# Reshaping a minibinder for an M23 family metallopeptidase

The target is an M23 family metallopeptidase, or possibly one domain of it: MSAGGLGAFGPAAPDPASTRWSWPLSPKPDVLRIFDPPDKPWLSGHRGVDVGPASDGGKVTAPSDGMVTFAGVVVDRPVLTLDHGDGLKSSFEPVTSELKAGDVVRKGQVIGIVEPGHCGLSPCLHWGVRRGGDYLNPLSFVADLRPSILLPLS

The starting design is a helical minibinder of 89 residues: GIKNIIKALKEIYELLKKKGLDDDFIKEFADWAEEFVEELEKKEASGDEESIEEDAEDVLAFFGIMILDQSPELEPDLRDIFREWRRSR

Structure prediction before any mutation:
Amino acid sequence: MSAGGLGAFGPAAPDPASTRWSWPLSPKPDVLRIFDPPDKPWLSGHRGVDVGPASDGGKVTAPSDGMVTFAGVVVDRPVLTLDHGDGLKSSFEPVTSELKAGDVVRKGQVIGIVEPGHCGLSPCLHWGVRRGGDYLNPLSFVADLRPSILLPLS
Amino acid sequence: GIKNIIKALKEIYELLKKKGLDDDFIKEFADWAEEFVEELEKKEASGDEESIEEDAEDVLAFFGIMILDQSPELEPDLRDIFREWRRSR
């Protein structure tokens, strides 16, 4: 329901449920390894999802508006991170980028290229989403939670 | 080995102090690092040494990302620390 008269005098913050994030690869990738976070920050686990294949030259796109917080090598692989606001950040690896810390990006903008090495010769992307030090399942941000209008009403 | 991981963690701690990062952040890093070392020592004592180096790569990358989110200008210093650790392990 659109209540146009009440919204005319001040824009409300976008409804988070109505601003679903995009997949960072196109076309929609397969999930190759699921989110399996560690119980504690200092334990090993899978702090994101692995998605692929990385088609179209390995281009990675911003899943939501943001600002680059880091682009460079961490331990042994290139990492790109975005601050989406409201405490949410994404990380992408192994991803090289020409962007620098402070650069603003828009949802769907190409932000870097997936490098090989994570899934052997066929590049795949590790995508992590976090609020502070707590990792979240990235799939919950891209899920279509709206009912399909194509389904019969029974 | 655990000795080389401890050395890397101490060098990171000293870097954060030297560069004047937020005291609360430095304390959180130190607390996580101490717990991480304790976990690795448990694995070594139980004979599960195969996973120690893999765990270190995963957890050190996480620590690195958290630090660089705060202070991306530390990347060259962190890269040097991580490179030395990888060479020595």

At one end of the target's site, a loop presents P41, W42, L43 and S44, with R47 and Y135 nearby. Elsewhere, F70, V74, V75 and V79 form a hydrophobic surface, bordered by polar residues including T69, D76, R77, T81, K89 and R130. The binder meets the site with helices 2, 3 and 4.

Each round changes the best design so far, the incumbent. All structures and all effects on binding are computed rather than measured.

## Round 1: E39R and R79K

Binder E39, on helix 2, rests against target L43, while binder R79, on helix 4, has no lasting target contact. Do E39R and R79K make a better or a worse binder?

Result: A far worse one, by prediction. R39 still touches target L43, and K79 stays free. The contacts do not explain the drop.

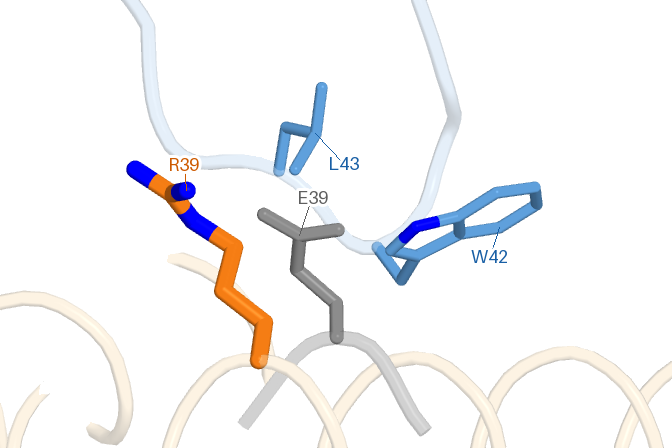
E39R beside target W42 and L43, with the old side chain gray, the new one orange and target residues blue. Dashes in these pictures mark polar contacts in a single prediction; some don't hold up in repeat predictions, and the text doesn't count them.

## Round 2: W32F and E75D

Binder W32, on helix 2, lies against target P41 and W42, and E75, on helix 4, meets target F70. Should W32F and E75D raise or lower binding?

Result: Lower it sharply, the prediction says. D75 keeps target F70, but F32 reaches only target W42. The smaller ring may cover the loop less well, though neither change is tested alone.

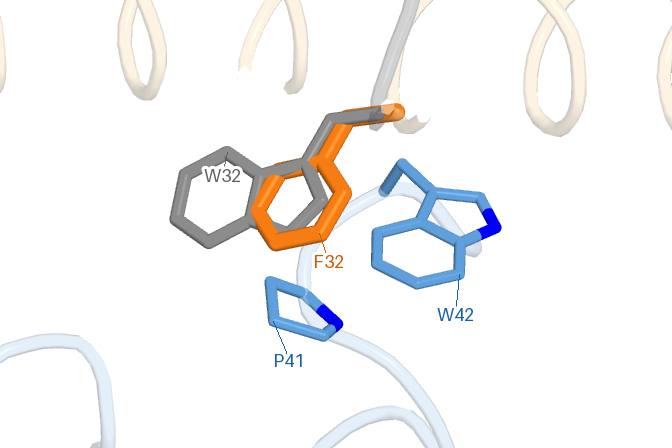
W32F with target P41 and W42.

## Round 3: V59A and R79Q

Binder V59, on helix 3, touches target W42 and L43, while binder R79 has no steady partner. Does the design bind better with V59A and R79Q?

Result: No, it is predicted to bind much worse. A59 only grazes target W42, Q79 hydrogen bonds to the backbone of target V73, and binder W32 and R86 lose target P41 and V75, respectively. This wider loosening may matter more than the smaller side chain itself.

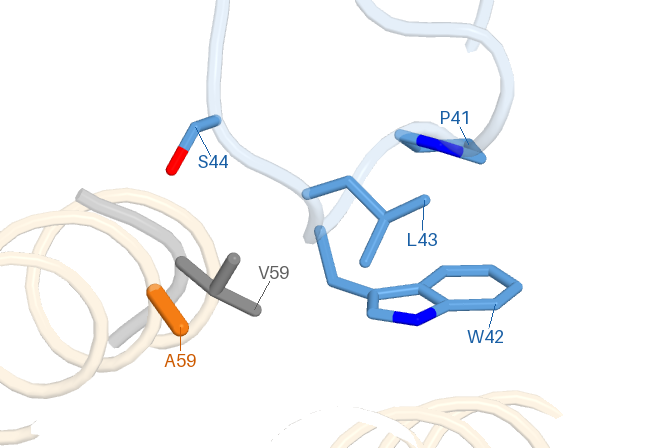
V59A beside the target loop from P41 to S44.

## Round 4: E35I, E39A, F62L and R79V

Binder E35 and E39 touch target W42 and L43, respectively. On helix 3, F62 sits against target P41, R47 and Y135, while binder R79 is free. What follows from E35I, E39A, F62L and R79V?

Result: Decline, predicted to be steep. No reliable bound arrangement emerges, so there are no contacts to interpret.

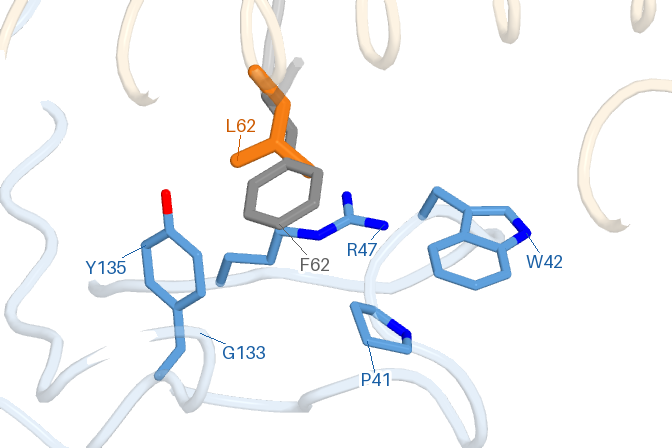
F62L among target P41, R47 and Y135.

## Round 5: E57L and D69W

On helix 3, binder E57 sits near the like charge of target D76. Binder D69 hydrogen bonds to target T69 and T81 and forms salt bridges with target K89 and R130. True or false: with E57L and D69W, binding no longer matches the incumbent's.

Result: True, predicted binding is far weaker. L57 settles against target D76 and makes a backbone hydrogen bond with target R77. W69 leans on target K89 and R130 without the old polar bonds, suggesting that a bulky ring suits this polar patch poorly.

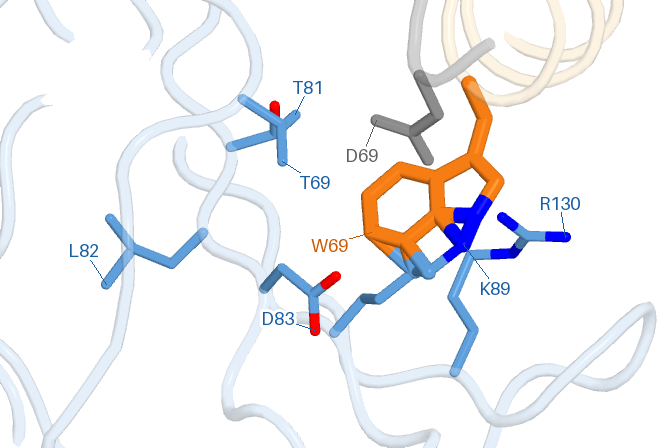
D69W among target T69, T81, K89 and R130.

## Round 6: E39Y and E57Y

Binder E39 touches target L43, and binder E57 faces the negative charge of target D76. Does a variant with E39Y and E57Y at least match the incumbent?

Result: Yes, and it is predicted to surpass it. Y39 keeps target L43, while Y57 spreads over target V75, D76 and R77 and hydrogen bonds to D76. Trading repulsion for packing and a hydrogen bond plausibly helps, though either tyrosine could contribute. Both carry forward.

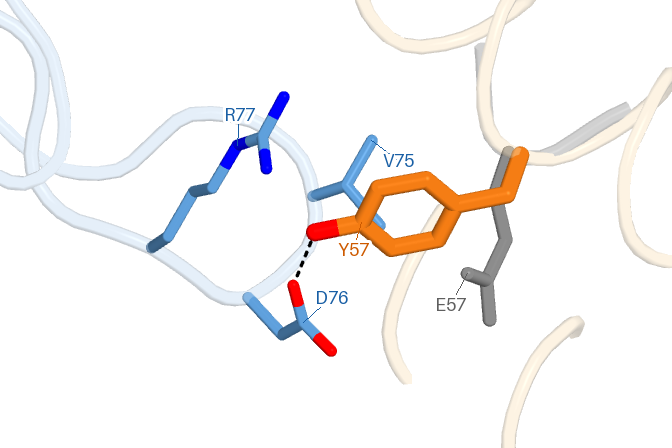
E57Y with target V75, D76 and R77.

## Round 7: F36Y, D55N, D58L and E75F

Binder F36 touches target W42, D55 touches target S44, and E75 meets target F70 and V73. Binder D58 hydrogen bonds to target S44 and the G45 backbone, and pairs with target R47. Do F36Y, D55N, D58L and E75F make the binder better or worse?

Result: Worse, as modelled. Y36 and F75 keep their neighbors, and N55 bonds to the backbone of target W42. L58 merely brushes target R47. Putting leucine in these polar surroundings may be part of the cost.

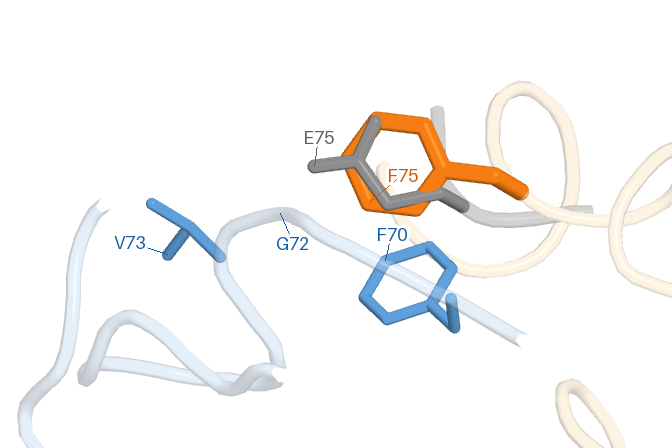
E75F with target F70, G72 and V73.

## Round 8: A61M and R86L

Binder A61, on helix 3, hardly reaches target V74 and V75. On helix 4, R86 touches target V75 and forms a salt bridge with target D76. Would A61M and R86L raise or lower binding?

Result: Raise it, according to the prediction. M61 lies across target V74, V75 and R77, and L86 meets target V75 and D76. Better coverage of the valines may outweigh the lost salt bridge. Both changes join the incumbent.

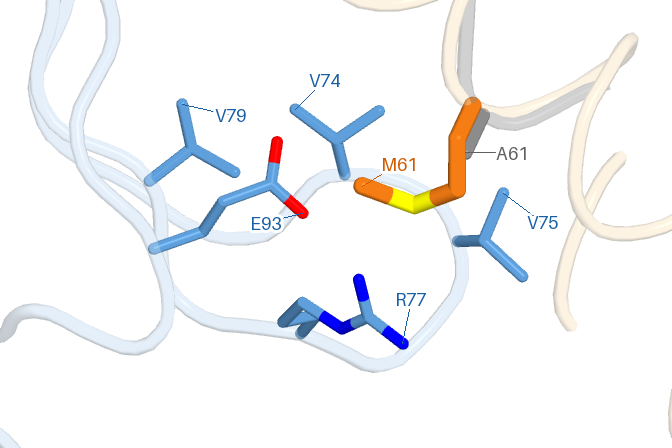
A61M with target V74, V75 and R77.

## Round 9: G64Y and L68M

On helix 3, binder G64 skims target V74 and L68 rests on target F70. Is binding better with G64Y and L68M?

Result: No, it is computed to be far worse. Y64 and M68 contact those same partners, but binder I65 leaves target V74 and V79 for R130, which binder M66 loses. A large ring in place of glycine may crowd the helix out of its seat.

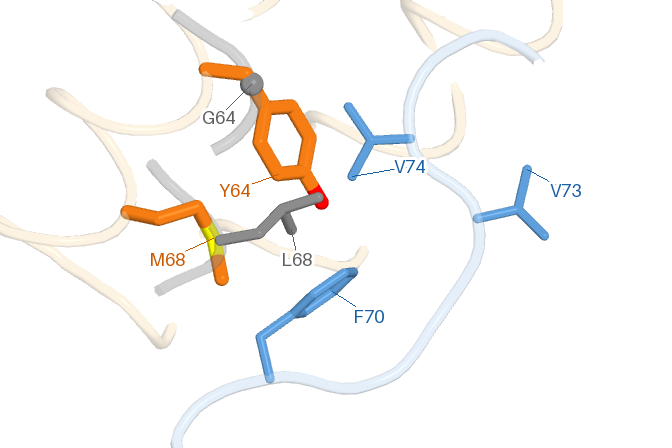
L68M and G64Y with target F70, V73 and V74.

## Round 10: D58N and D69E

Binder D58 now hydrogen bonds to target S44, while D69 bonds to target T69 and pairs with target K89 and R130. What effect do D58N and D69E have?

Result: None, with predicted binding about the same. N58 only grazes target P41 and W42, and E69 still touches target K89 and pairs with R130. The lost bonds may be dispensable, or offset by a new salt bridge from binder E35 to target K40. The incumbent stays.

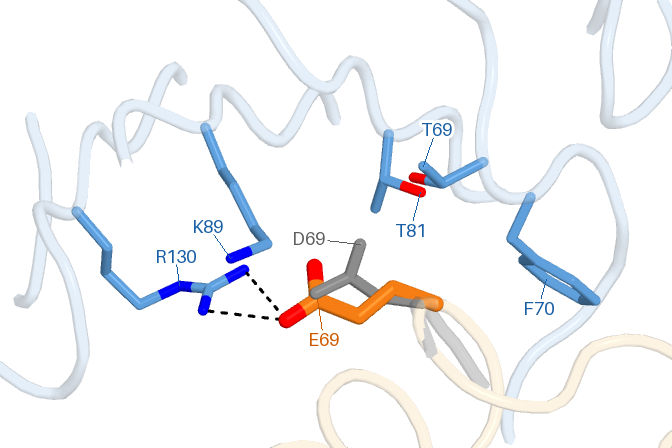
D69E among target T69, K89 and R130.

## Round 11: V59A, F62Y, F63W and D69S

Binder V59 touches target W42 and L43, F62 meets target P41, R47 and Y135, and F63 has no steady target contact. Binder D69 engages target T69, K89 and R130. True or false: with V59A, F62Y, F63W and D69S, binding no longer matches the incumbent's.

Result: False, predicted binding improves. A59 and W63 make no lasting contact, and Y62 keeps target R47 and Y135. S69 touches target T81 and hydrogen bonds to target R130. Binder W32 and D55 gain hydrogen bonds to the target's P41 backbone and S44, respectively.

The combination may seat the binder better. V59A also appeared in the losing round 3, so its companions seem to matter. All four changes carry forward.

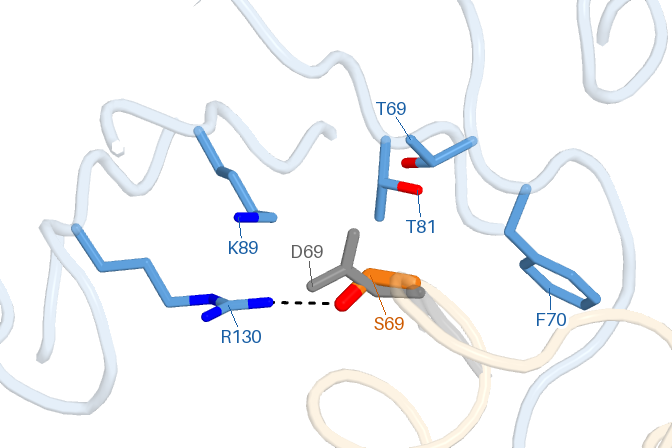
D69S among target T69, T81, K89 and R130.

## Round 12: F36V, Y39V, G64Y and L68F

Binder F36 and Y39 cover target W42 and L43, G64 skims target V74, and L68 meets target F70. Does a variant with F36V, Y39V, G64Y and L68F hold its own against the incumbent?

Result: No, it is predicted to fall far short. The binder cannot be placed with confidence. Lost aromatic surface on helix 2 and crowding on helix 3 are possible causes.

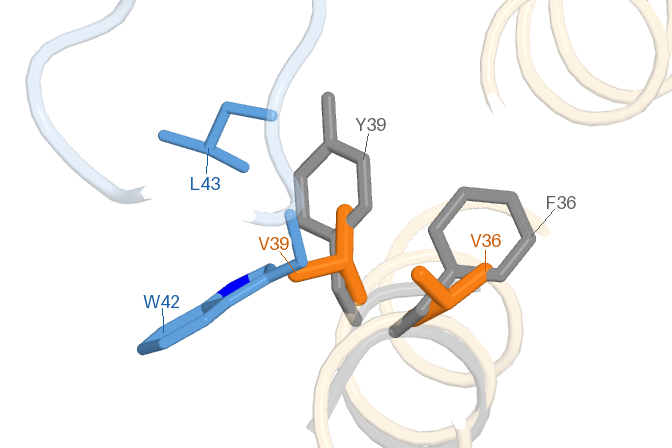
Y39V and F36V by target W42 and L43, with the variant laid onto the earlier design's pose.

## Round 13: E14N, D23K, W32Q and D55K

Binder E14 and D23 have no steady target partners. Binder W32 covers target P41 and W42 and bonds to the P41 backbone, while D55 bonds to target S44. Do E14N, D23K, W32Q and D55K give a better or a worse binder?

Result: A much worse one, by prediction. Q32 retains only target W42, and K55 loses contact. The binder shifts, separating its S69 from target T81 and R130. The old loop contacts may help position the whole interface.

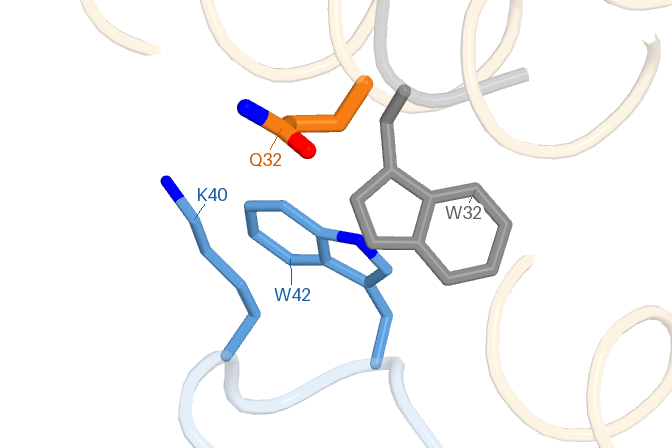
W32Q by target K40 and W42, with the old binder laid onto the new pose.

## Round 14: E35V, F36V, Y62M and F82L

Binder E35 and F36 touch target W42, and Y62 meets target R47 and Y135. On helix 4, F82 covers target V74 and V75. Should E35V, F36V, Y62M and F82L raise or lower binding?

Result: They are expected to lower it greatly. Most partners remain, but L82 misses target V74 and binder W32 loses its hydrogen bond to target P41. Removing the aromatic rings probably thins the packing.

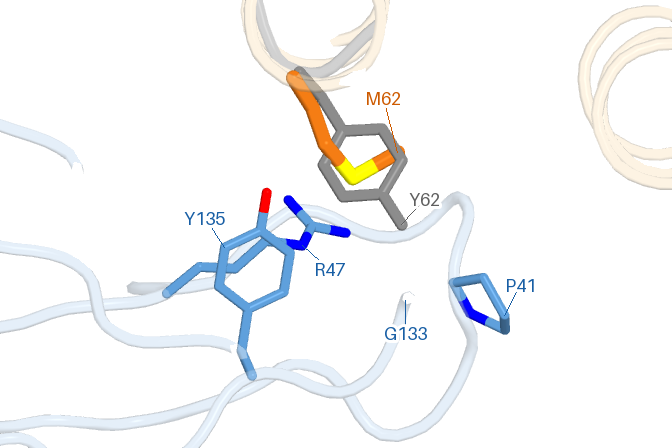
Y62M among target P41, R47 and Y135.

## Round 15: Y57Q and F82I

Binder Y57 spans target V75, D76 and R77, and binder F82 covers target V74 and V75. Does the design bind better with Y57Q and F82I?

Result: No, modelled binding is worse. Q57 keeps target V75 and the hydrogen bond to D76, but loses the other packing. I82 and binder I65 both lose target V74. The hydrogen bond apparently cannot make up for reduced coverage.

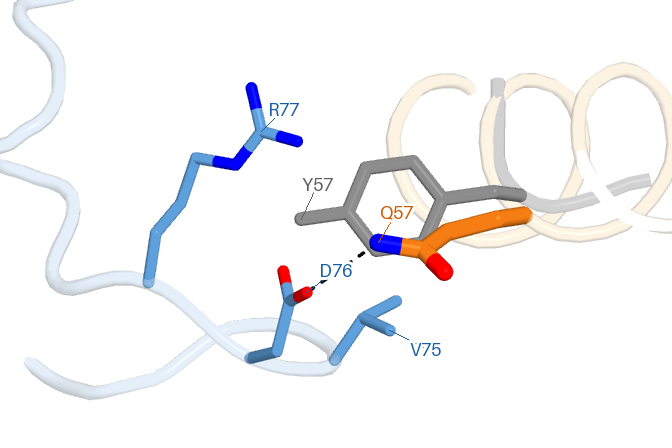
Y57Q with target V75, D76 and R77.

## Round 16: L68V and F82K

Binder L68 rests on target F70, and binder F82 on target V74 and V75. What verdict describes the effect of L68V and F82K?

Result: Decline, and a large one in the prediction. V68 still reaches target F70, while K82 keeps only target V75. A charge beside the valines is probably costly, and the shorter V68 may add to that.

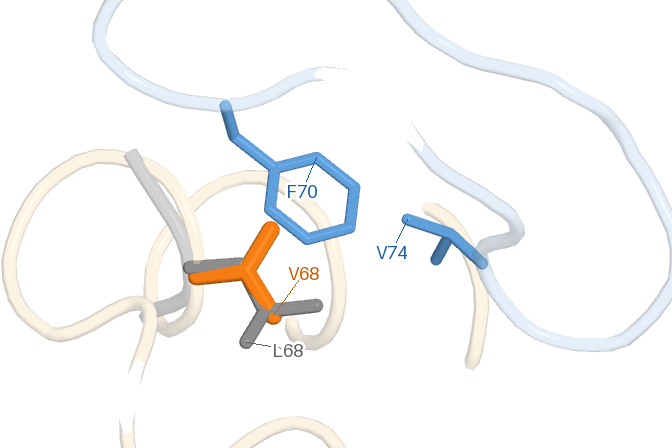
L68V with target F70 and V74.

## Round 17: Y57R, Y62W, E75I and F82I

Binder Y57 and F82 together cover target V74 through R77. Binder Y62 meets target R47 and Y135, and E75 touches target F70. True or false: with Y57R, Y62W, E75I and F82I, binding no longer matches the incumbent's.

Result: True, it is predicted to be far weaker. No dependable complex emerges. Arginine near target R77 could cause repulsion, but that is conjecture.

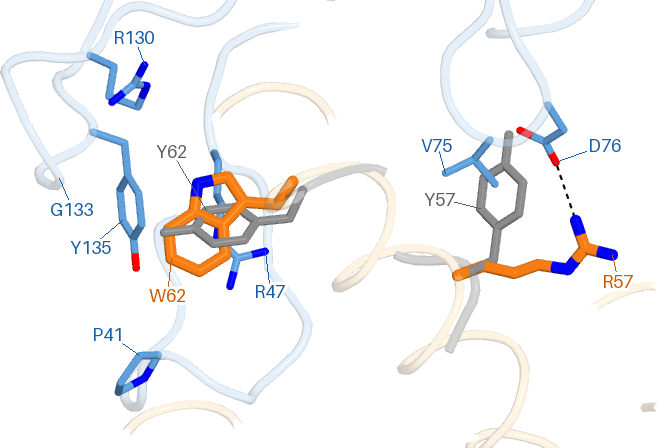
Y62W and Y57R with target R47, V75, D76 and Y135.

## Round 18: D58P and L60I

On helix 3, binder D58 now only brushes target S44, and L60 grazes target V74 and V75. Is a variant with D58P and L60I at least as good as the incumbent?

Result: No, its predicted binding falls short. P58 has no steady contact, I60 skims target V75, and binder W85 gains contact with that valine. These small differences explain little, though proline may strain the helix.

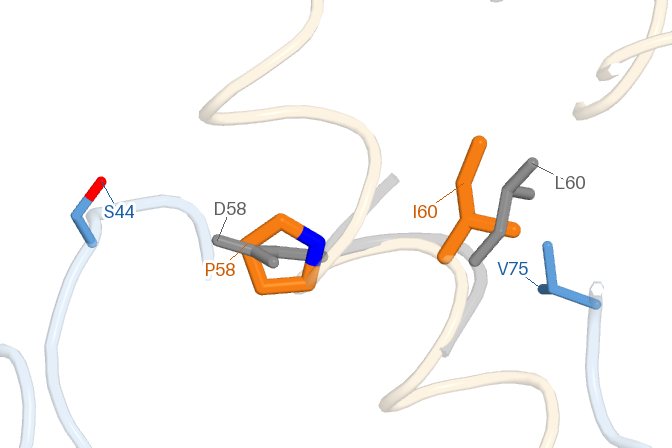
L60I and D58P with target S44 and V75.

## The final design

The best design comes from round 11 and carries E39Y, E57Y, V59A, A61M, F62Y, F63W, D69S and R86L. It is predicted to bind far better than the start, with a confidently modelled interface.

Its sequence is: GIKNIIKALKEIYELLKKKGLDDDFIKEFADWAEEFVEYLEKKEASGDEESIEEDAYDALMYWGIMILSQSPELEPDLRDIFREWLRSR

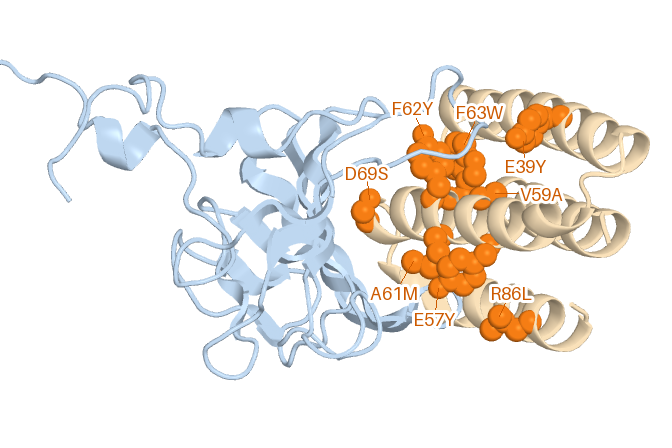
The final complex, with the target pale blue, the binder pale orange and side chains that differ from the start as orange spheres.

## What this target wants

Changes always came in groups, so preferences at single positions are inferences. At the target's P41 to L43 loop, the predictions favor aromatic coverage from binder W32, F36 and Y39. Nearby, binder D55 hydrogen bonds to target S44, and the ring of Y62 meets target R47 and Y135.

Over target F70 and the valines, they favor hydrophobic side chains: binder M61, I65, L68, F82 and L86. At the polar borders, they favor tyrosine at binder position 57, which both packs against and hydrogen bonds to target D76, and a modest polar residue such as serine at position 69, facing target R130.

The predictions argue against combinations that shrink the binder's side chains at 32, 36 or 82, put a bulky ring at 64 or 69, place a charge at 82, or introduce proline into helix 3.